The binder covered a largely hydrophobic surface, formed by several helices and a short connecting loop, on a tetratricopeptide repeat protein from an unclassified Mesorhizobium.

Target sequence: MVGTNQWMLNRLNEAIASFTRALDKCPEDTVSRSNRADIYLRLGMFPEAQREINFVVKADPQATTGPGKSVRALADQLKNSSPNLR

Starting minibinder, 68 residues: SVDADLFNNPAALSYFVLEELFGVTTKKDYEKLMKVVRRIKKKKSDNPQVVKAAESILEWLEEQKEKA

Structure prediction before any mutation:
Amino acid sequence: MVGTNQWMLNRLNEAIASFTRALDKCPEDTVSRSNRADIYLRLGMFPEAQREINFVVKADPQATTGPGKSVRALADQLKNSSPNLR
Amino acid sequence: SVDADLFNNPAALSYFVLEELFGVTTKKDYEKLMKVVRRIKKKKSDNPQVVKAAESILEWLEEQKEKA
Repeated sequence: MVGTNQWMLNRLNEAIASFTRALDKCPEDTVSRSNRADIYLRLGMFPEAQREINFVVKADPQATTGPGKSVRALADQLKNSSPNLR
Repeated sequence: SVDADLFNNPAALSYFVLEELFGVTTKKDYEKLMKVVRRIKKKKSDNPQVVKAAESILEWLEEQKEKA
């Protein structure tokens, strides 16, 4: 269980803004996307996190990069939501 | 059992939902979890970050429920 207060929430929102600015300049930056996905998940912004995860998975389908591996760990936390695992 | 007063921040709510998801497979399971999240949202209505997280989680759970 992670304890969060207002100053911590401000830091997380500032981090999202920073990654968002980086992505405005370079939308394919999977490092920024994987980091933003993690923060979205921590903030309960699950649709936003899922969209970032999906982007990075598509960009790195064989999980050969750090961001590719990182988003798959995040996706595992959401895995019960997908019935497509056959 | 879930004490809604324990959810003072969005991360607490997020981790709770992520842990509960391991046991959710049917539409009825999703409905039960959504009811719990709605109760937390109502109890914590004076905390905008928790309300925002709850609304985002409910949107996502509804989408998953329709696929179940």

The binder's first and third helices lay against a patch that included target Leu9, Leu41, Leu43, Gly44, Phe46, Pro47 and Leu78. All structures were computed models, and the binding outcomes were predicted from them rather than measured. Each variant was made from, and compared with, the current lead, initially the starting design.

## Variant 1

L18H+Y30T+K52I was predicted to weaken binding greatly. Binder Leu18, in the first helix, had packed against target Leu41, Phe46, Gln77 and Leu78, while binder Tyr30 grazed target Ser81 and binder Lys52 lay on target Met45. The variant had no reliable pose. Polar histidine may have suited that hydrophobic cluster poorly, but its effect was not isolated.

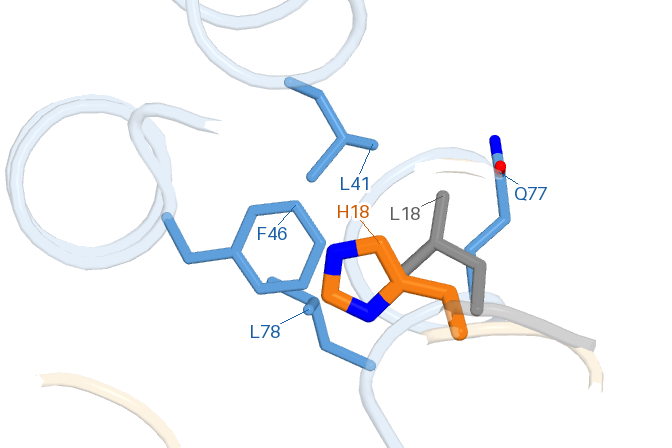
L18H overlaid on the earlier pose, with the old side chain gray, the new one orange, and target Leu41, Phe46, Gln77 and Leu78 blue. Throughout, dashed lines are the polar contacts of just the one model drawn; only those that persist from model to model count as bonds in the text.

## Variant 2

S14F was expected to reduce affinity sharply. Binder Ser14, in the first helix, had hydrogen-bonded to the backbone of target Leu41 and rested against target Phe46. Phenylalanine lacks the hydroxyl and probably needed too much room; no convincing complex emerged.

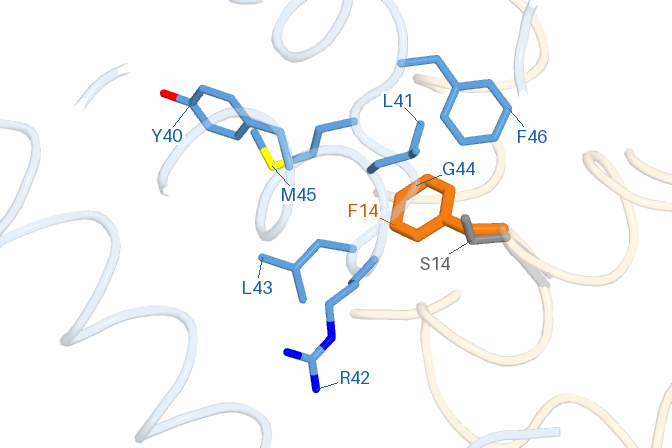
S14F on the earlier pose, beside target Tyr40 through Phe46.

## Variant 3

With F22K, predicted binding was improved. Both side chains at this first-helix position only brushed target Lys79, so the contacts did not explain the gain. Lysine may simply have suited a solvent-facing edge better. This variant became the current lead.

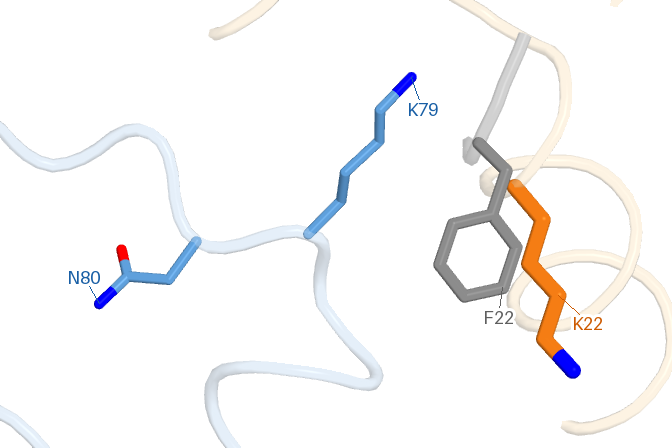
F22K near target Lys79 and Asn80.

## Variant 4

W60F was predicted to destabilize the complex severely. Binder Trp60, in the third helix, had covered target Phe46, Pro47 and Leu78. With phenylalanine, the binder shifted and the ring met target Trp7 instead. An aromatic ring alone was apparently insufficient here.

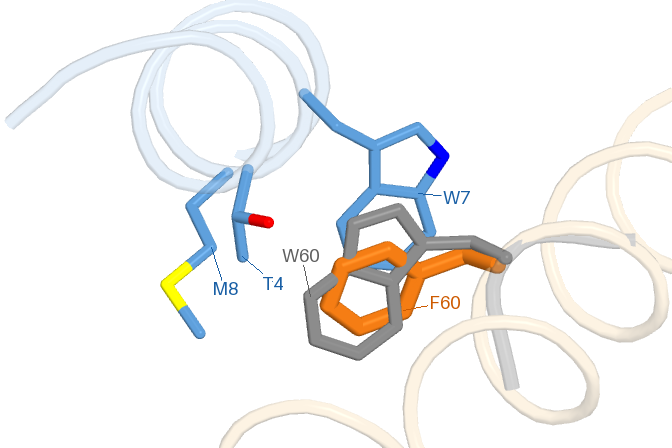
W60F near target Thr4, Trp7 and Met8, with the old binder laid onto the new pose.

## Variant 5

Q49W left predicted binding essentially unchanged. Binder Gln49, in the third helix, had skimmed target Gln6, Leu9 and Asn13, whereas tryptophan packed against the latter two. Extra contact brought no evident benefit, and the substitution was not kept.

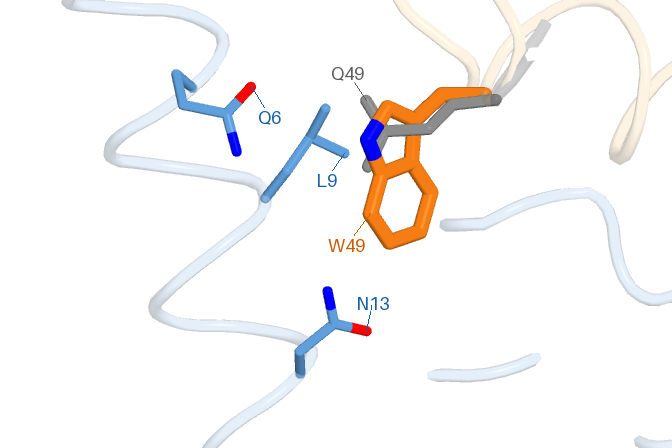
Q49W beside target Gln6, Leu9 and Asn13.

## Variant 6

Predicted binding was greatly reduced by L18A+Q49K+W60F, and the binder could not be placed reliably. Alanine removed most of the side chain that had reached target Leu41, Phe46, Gln77 and Leu78, while binder Gln49 had made only glancing contacts. Because W60F was already damaging alone, the cost of the other two remained unknown.

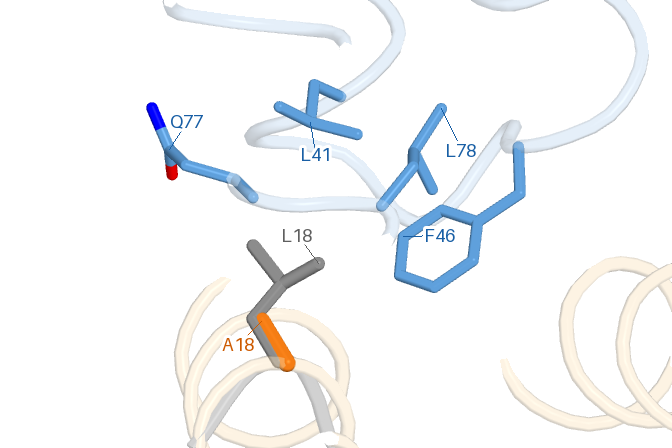
L18A on the earlier pose, facing target Leu41, Phe46, Gln77 and Leu78.

## Variant 7

N9D+S56R+I57Y was expected to reduce affinity substantially. Binder Asn9 had contacted target Asn5. In the binder's third helix, Ser56 had skirted target Gly44 through Glu48, and Ile57 had fitted against target Gly44 and Phe46. No dependable pose remained, possibly because two larger side chains crowded the target loop.

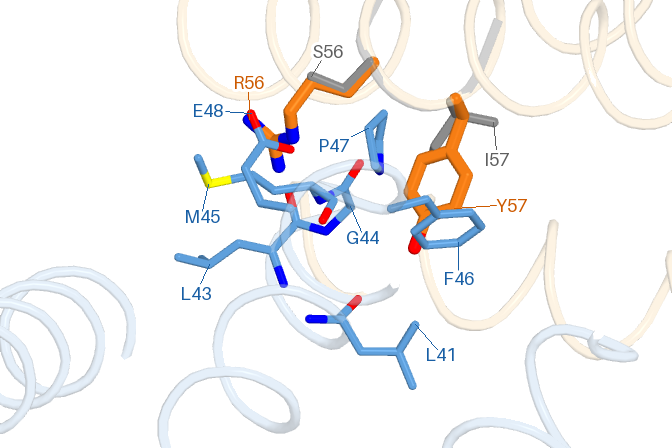
S56R+I57Y on the earlier pose, near target Gly44, Met45, Phe46, Pro47 and Glu48.

## Variant 8

K52A+I57V+Q64L was predicted to weaken binding. Along the binder's third helix, Ala52 lost a faint contact with target Met45, Val57 retained target Phe46 but lost Gly44, and Leu64 reached target Lys79. Binder Ala11 also gained contact with target Thr4, and binder Trp60 a hydrogen bond to the target Leu78 backbone. Looser packing at the loop may have outweighed these additions.

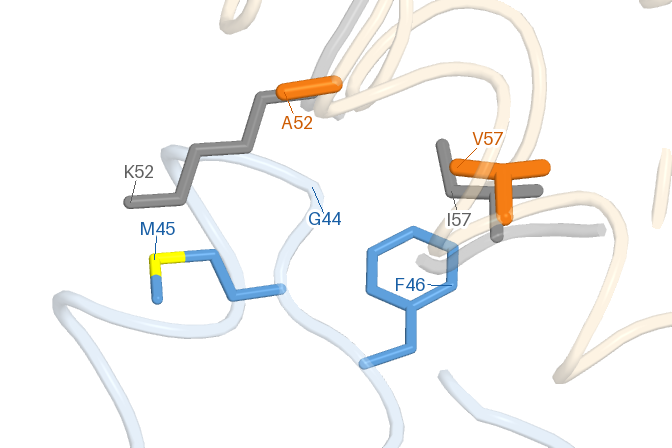
K52A+I57V beside target Gly44, Met45 and Phe46.

## Variant 9

A11M+W60Y+E62Q was expected to enhance affinity. Binder Ala11 had scarcely reached target Arg42, whereas the longer, flexible methionine settled against target Met8, Leu9 and Leu12, a hydrophobic helix face. Binder Tyr60 preserved the packing with target Phe46, Pro47 and Leu78 and hydrogen-bonded to the Leu78 backbone. Binder position 62 made no lasting contact before or after. Either new interaction could have helped, and all three substitutions joined F22K in the current lead.

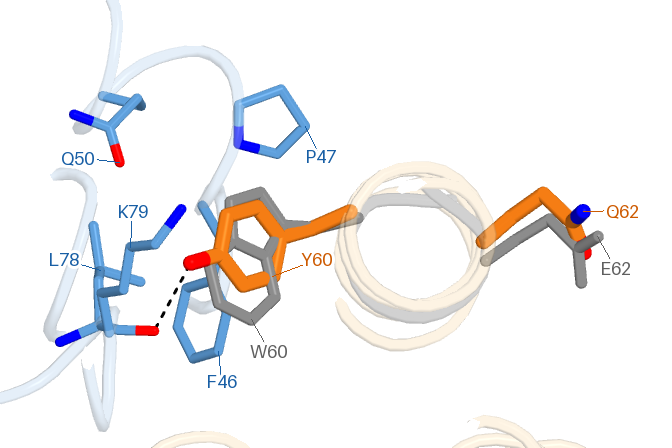
W60Y+E62Q with target Phe46, Pro47, Gln50, Leu78 and Lys79.

## Variant 10

P10I was predicted to destabilize the complex strongly, and it gave no trustworthy pose. Binder Pro10, at the start of the first helix, had nestled against target Leu9 and Leu43. Isoleucine is also nonpolar, suggesting that proline's compact shape or backbone restraint mattered.

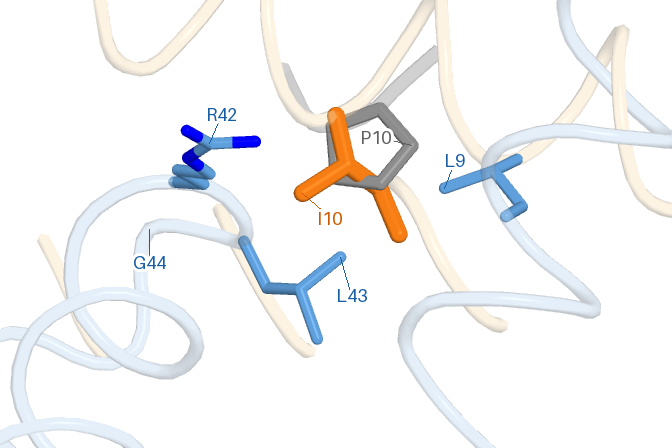
P10I on the earlier pose, near target Leu9, Arg42, Leu43 and Gly44.

## Variant 11

With G23W+S56N+E59T, predicted binding was reduced. Binder Trp23 lost glycine's marginal contact with target Asn80, binder Asn56 still only skimmed the region around target Gly44, and binder Thr59 lay against target Pro47 as glutamate had. These small differences offered no clear explanation.

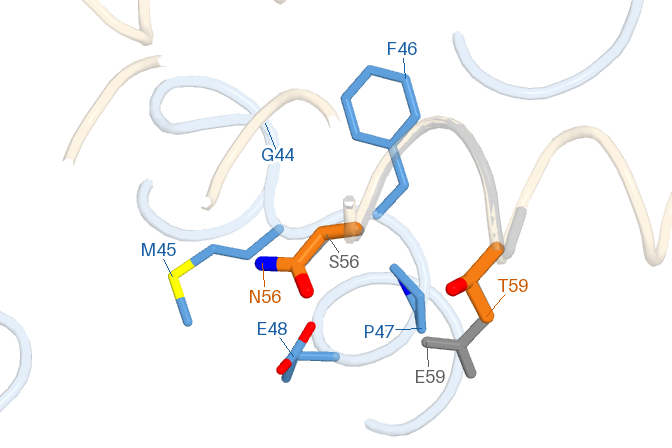
S56N+E59T beside target Gly44 through Glu48.

## Variant 12

Y60K was predicted to weaken binding drastically. Binder Tyr60 had supplied a ring against target Phe46, Pro47 and Leu78, along with its hydrogen bond. Flexible, charged lysine presumably could not replace that flat surface, and no reliable arrangement was found.

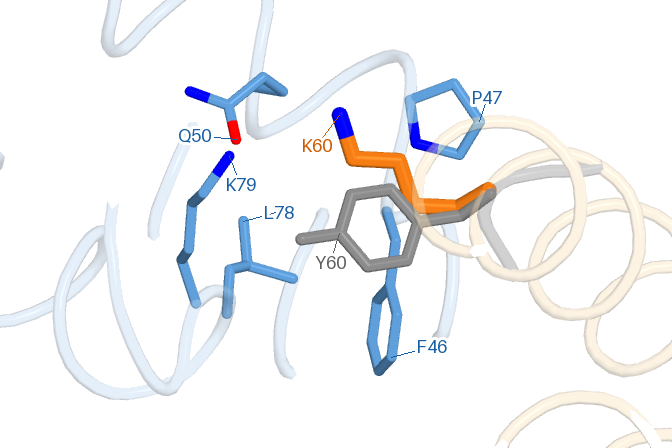
Y60K on the earlier pose, facing target Phe46, Pro47 and Leu78.

## Variant 13

The reversion Y60W was expected to reduce affinity. Tryptophan kept target Phe46 and Pro47 and reached Gln50, but lost both the packing and the hydrogen bond at target Leu78. The pose shifted, separating binder Pro10 from target Leu43 and binder Met11 from target Leu12. This single substitution isolated a predicted preference for tyrosine in the current lead, perhaps because it let both binder helices sit well together.

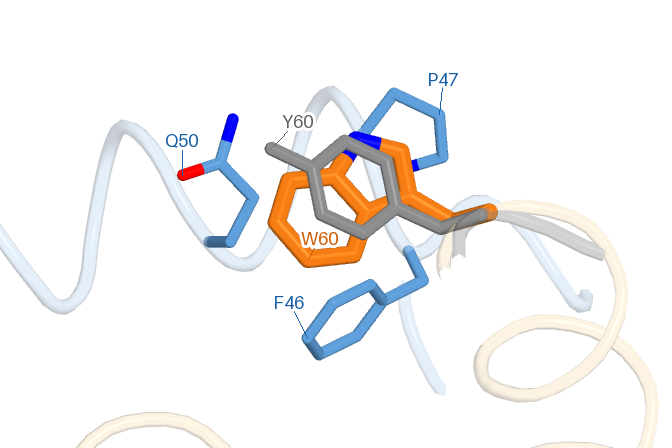
Y60W near target Phe46, Pro47 and Gln50, with the old binder laid onto the new pose.

## Variant 14

S14W greatly reduced predicted binding. The binder's serine had bonded to the target Leu41 backbone beside target Phe46, and tryptophan yielded no credible pose. As with phenylalanine, a large ring probably could not fit so close to the target's main chain.

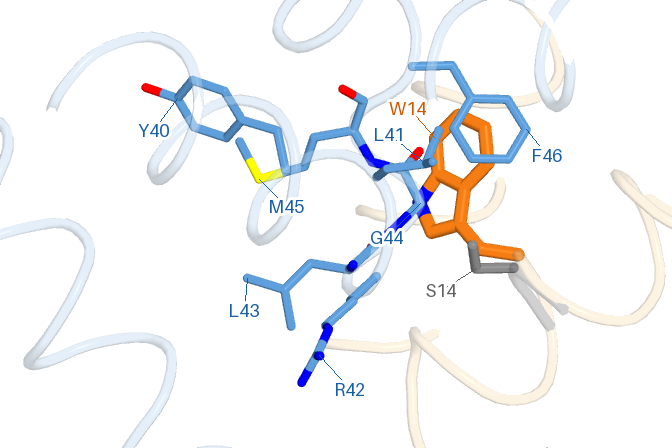
S14W on the earlier pose, beside target Tyr40 through Phe46.

## Variant 15

N9E+L21F+A53G was predicted to destabilize the complex severely. All three binder residues had made only light contacts: Asn9 with target Asn5 and Leu9, Leu21 with target Gln77, Leu78 and Asn80, and Ala53 with target Leu43 and Gly44. These hardly explained the loss of a dependable pose, although glycine may have loosened the third helix.

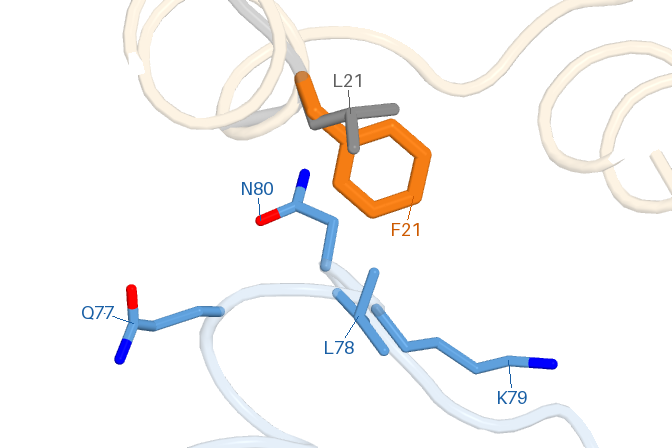
L21F on the earlier pose, near target Gln77 through Asn80.

## Variant 16

For K22P+V24K+T25H, expected affinity fell steeply, and the binder's placement became uncertain. Binder Lys22 and Val24 had only grazed target Asn80, and binder Thr25 had no persistent contact. The cause may have lain within the binder, since proline can disrupt a helix and distort the following loop.

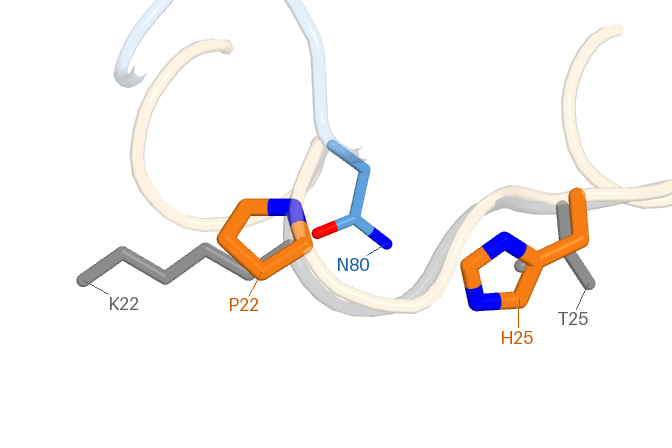
K22P+T25H on the earlier pose, with target Asn80.

## Variant 17

I57L was predicted to weaken binding greatly. Binder Ile57 had packed against target Gly44 and Phe46, but its isomer gave no convincing complex. Shape probably mattered: isoleucine branches nearer the backbone, as does valine, which had retained a pose in variant 8.

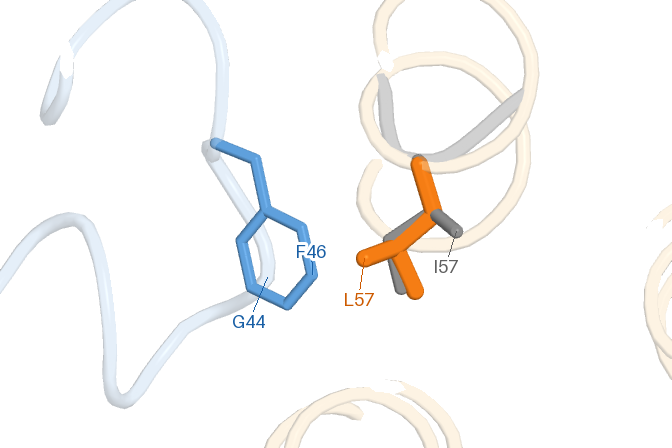
I57L on the earlier pose, against target Gly44 and Phe46.

## Variant 18

Predicted binding was sharply reduced with S14T+L21F+A53R, leaving no reliable pose. Threonine kept a hydroxyl but added a methyl where binder Ser14 had met target Leu41 and Phe46. Phenylalanine added bulk near target Leu78, as did arginine near target Leu43 and Gly44. Crowding was plausible, but no single substitution could be blamed.

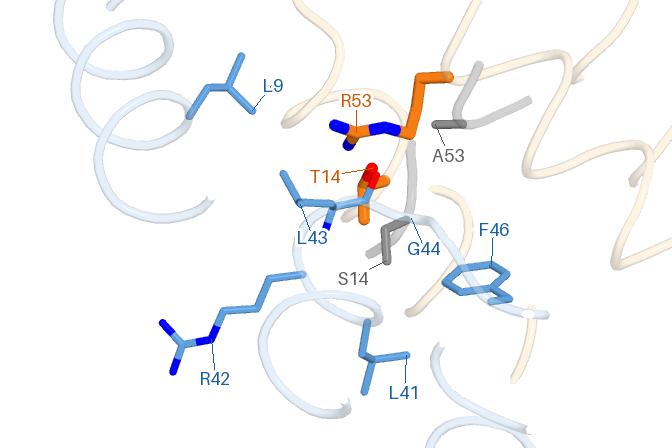
S14T+A53R near target Leu41, Leu43, Gly44 and Phe46.

## The final design and the target's preferences

The best design was variant 9, carrying A11M+F22K+W60Y+E62Q relative to the start. Its predicted binding was far better than the starting design's, and its interface was modelled with confidence.

Final sequence: SVDADLFNNPMALSYFVLEELKGVTTKKDYEKLMKVVRRIKKKKSDNPQVVKAAESILEYLQEQKEKA

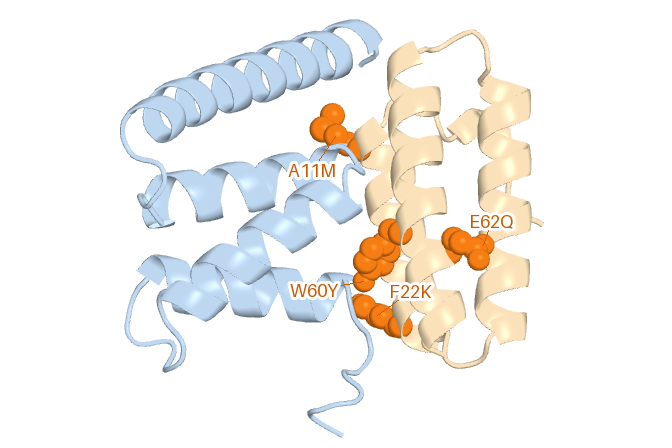
The whole final complex, with the target pale blue, the binder pale orange and side chains that differ from the start as orange spheres.

The predictions favored a binder that surrounded target Phe46 with Ser14, Val17, Leu18, Ile57 and Tyr60. Binder position 14 was best served by a small hydrogen-bonding side chain, position 57 by isoleucine's particular shape, and position 60 by an aromatic ring able to donate a hydrogen bond, with tyrosine ahead of tryptophan. Aliphatic residues at binder positions 17 and 18 completed the cluster, though neither was varied alone. Nearby, binder Pro10 and Met11 covered the hydrophobic patch around target Leu9, and binder Glu59 rested on target Pro47. At the binder's rim, lysine was preferred to phenylalanine at position 22.

The predictions argued against bulky rings at binder position 14, phenylalanine or lysine at 60, and even the nonpolar exchanges P10I and I57L. They favored a close fit at the center, supported by hydrogen bonds to the target backbone, over simply adding contact at the edges.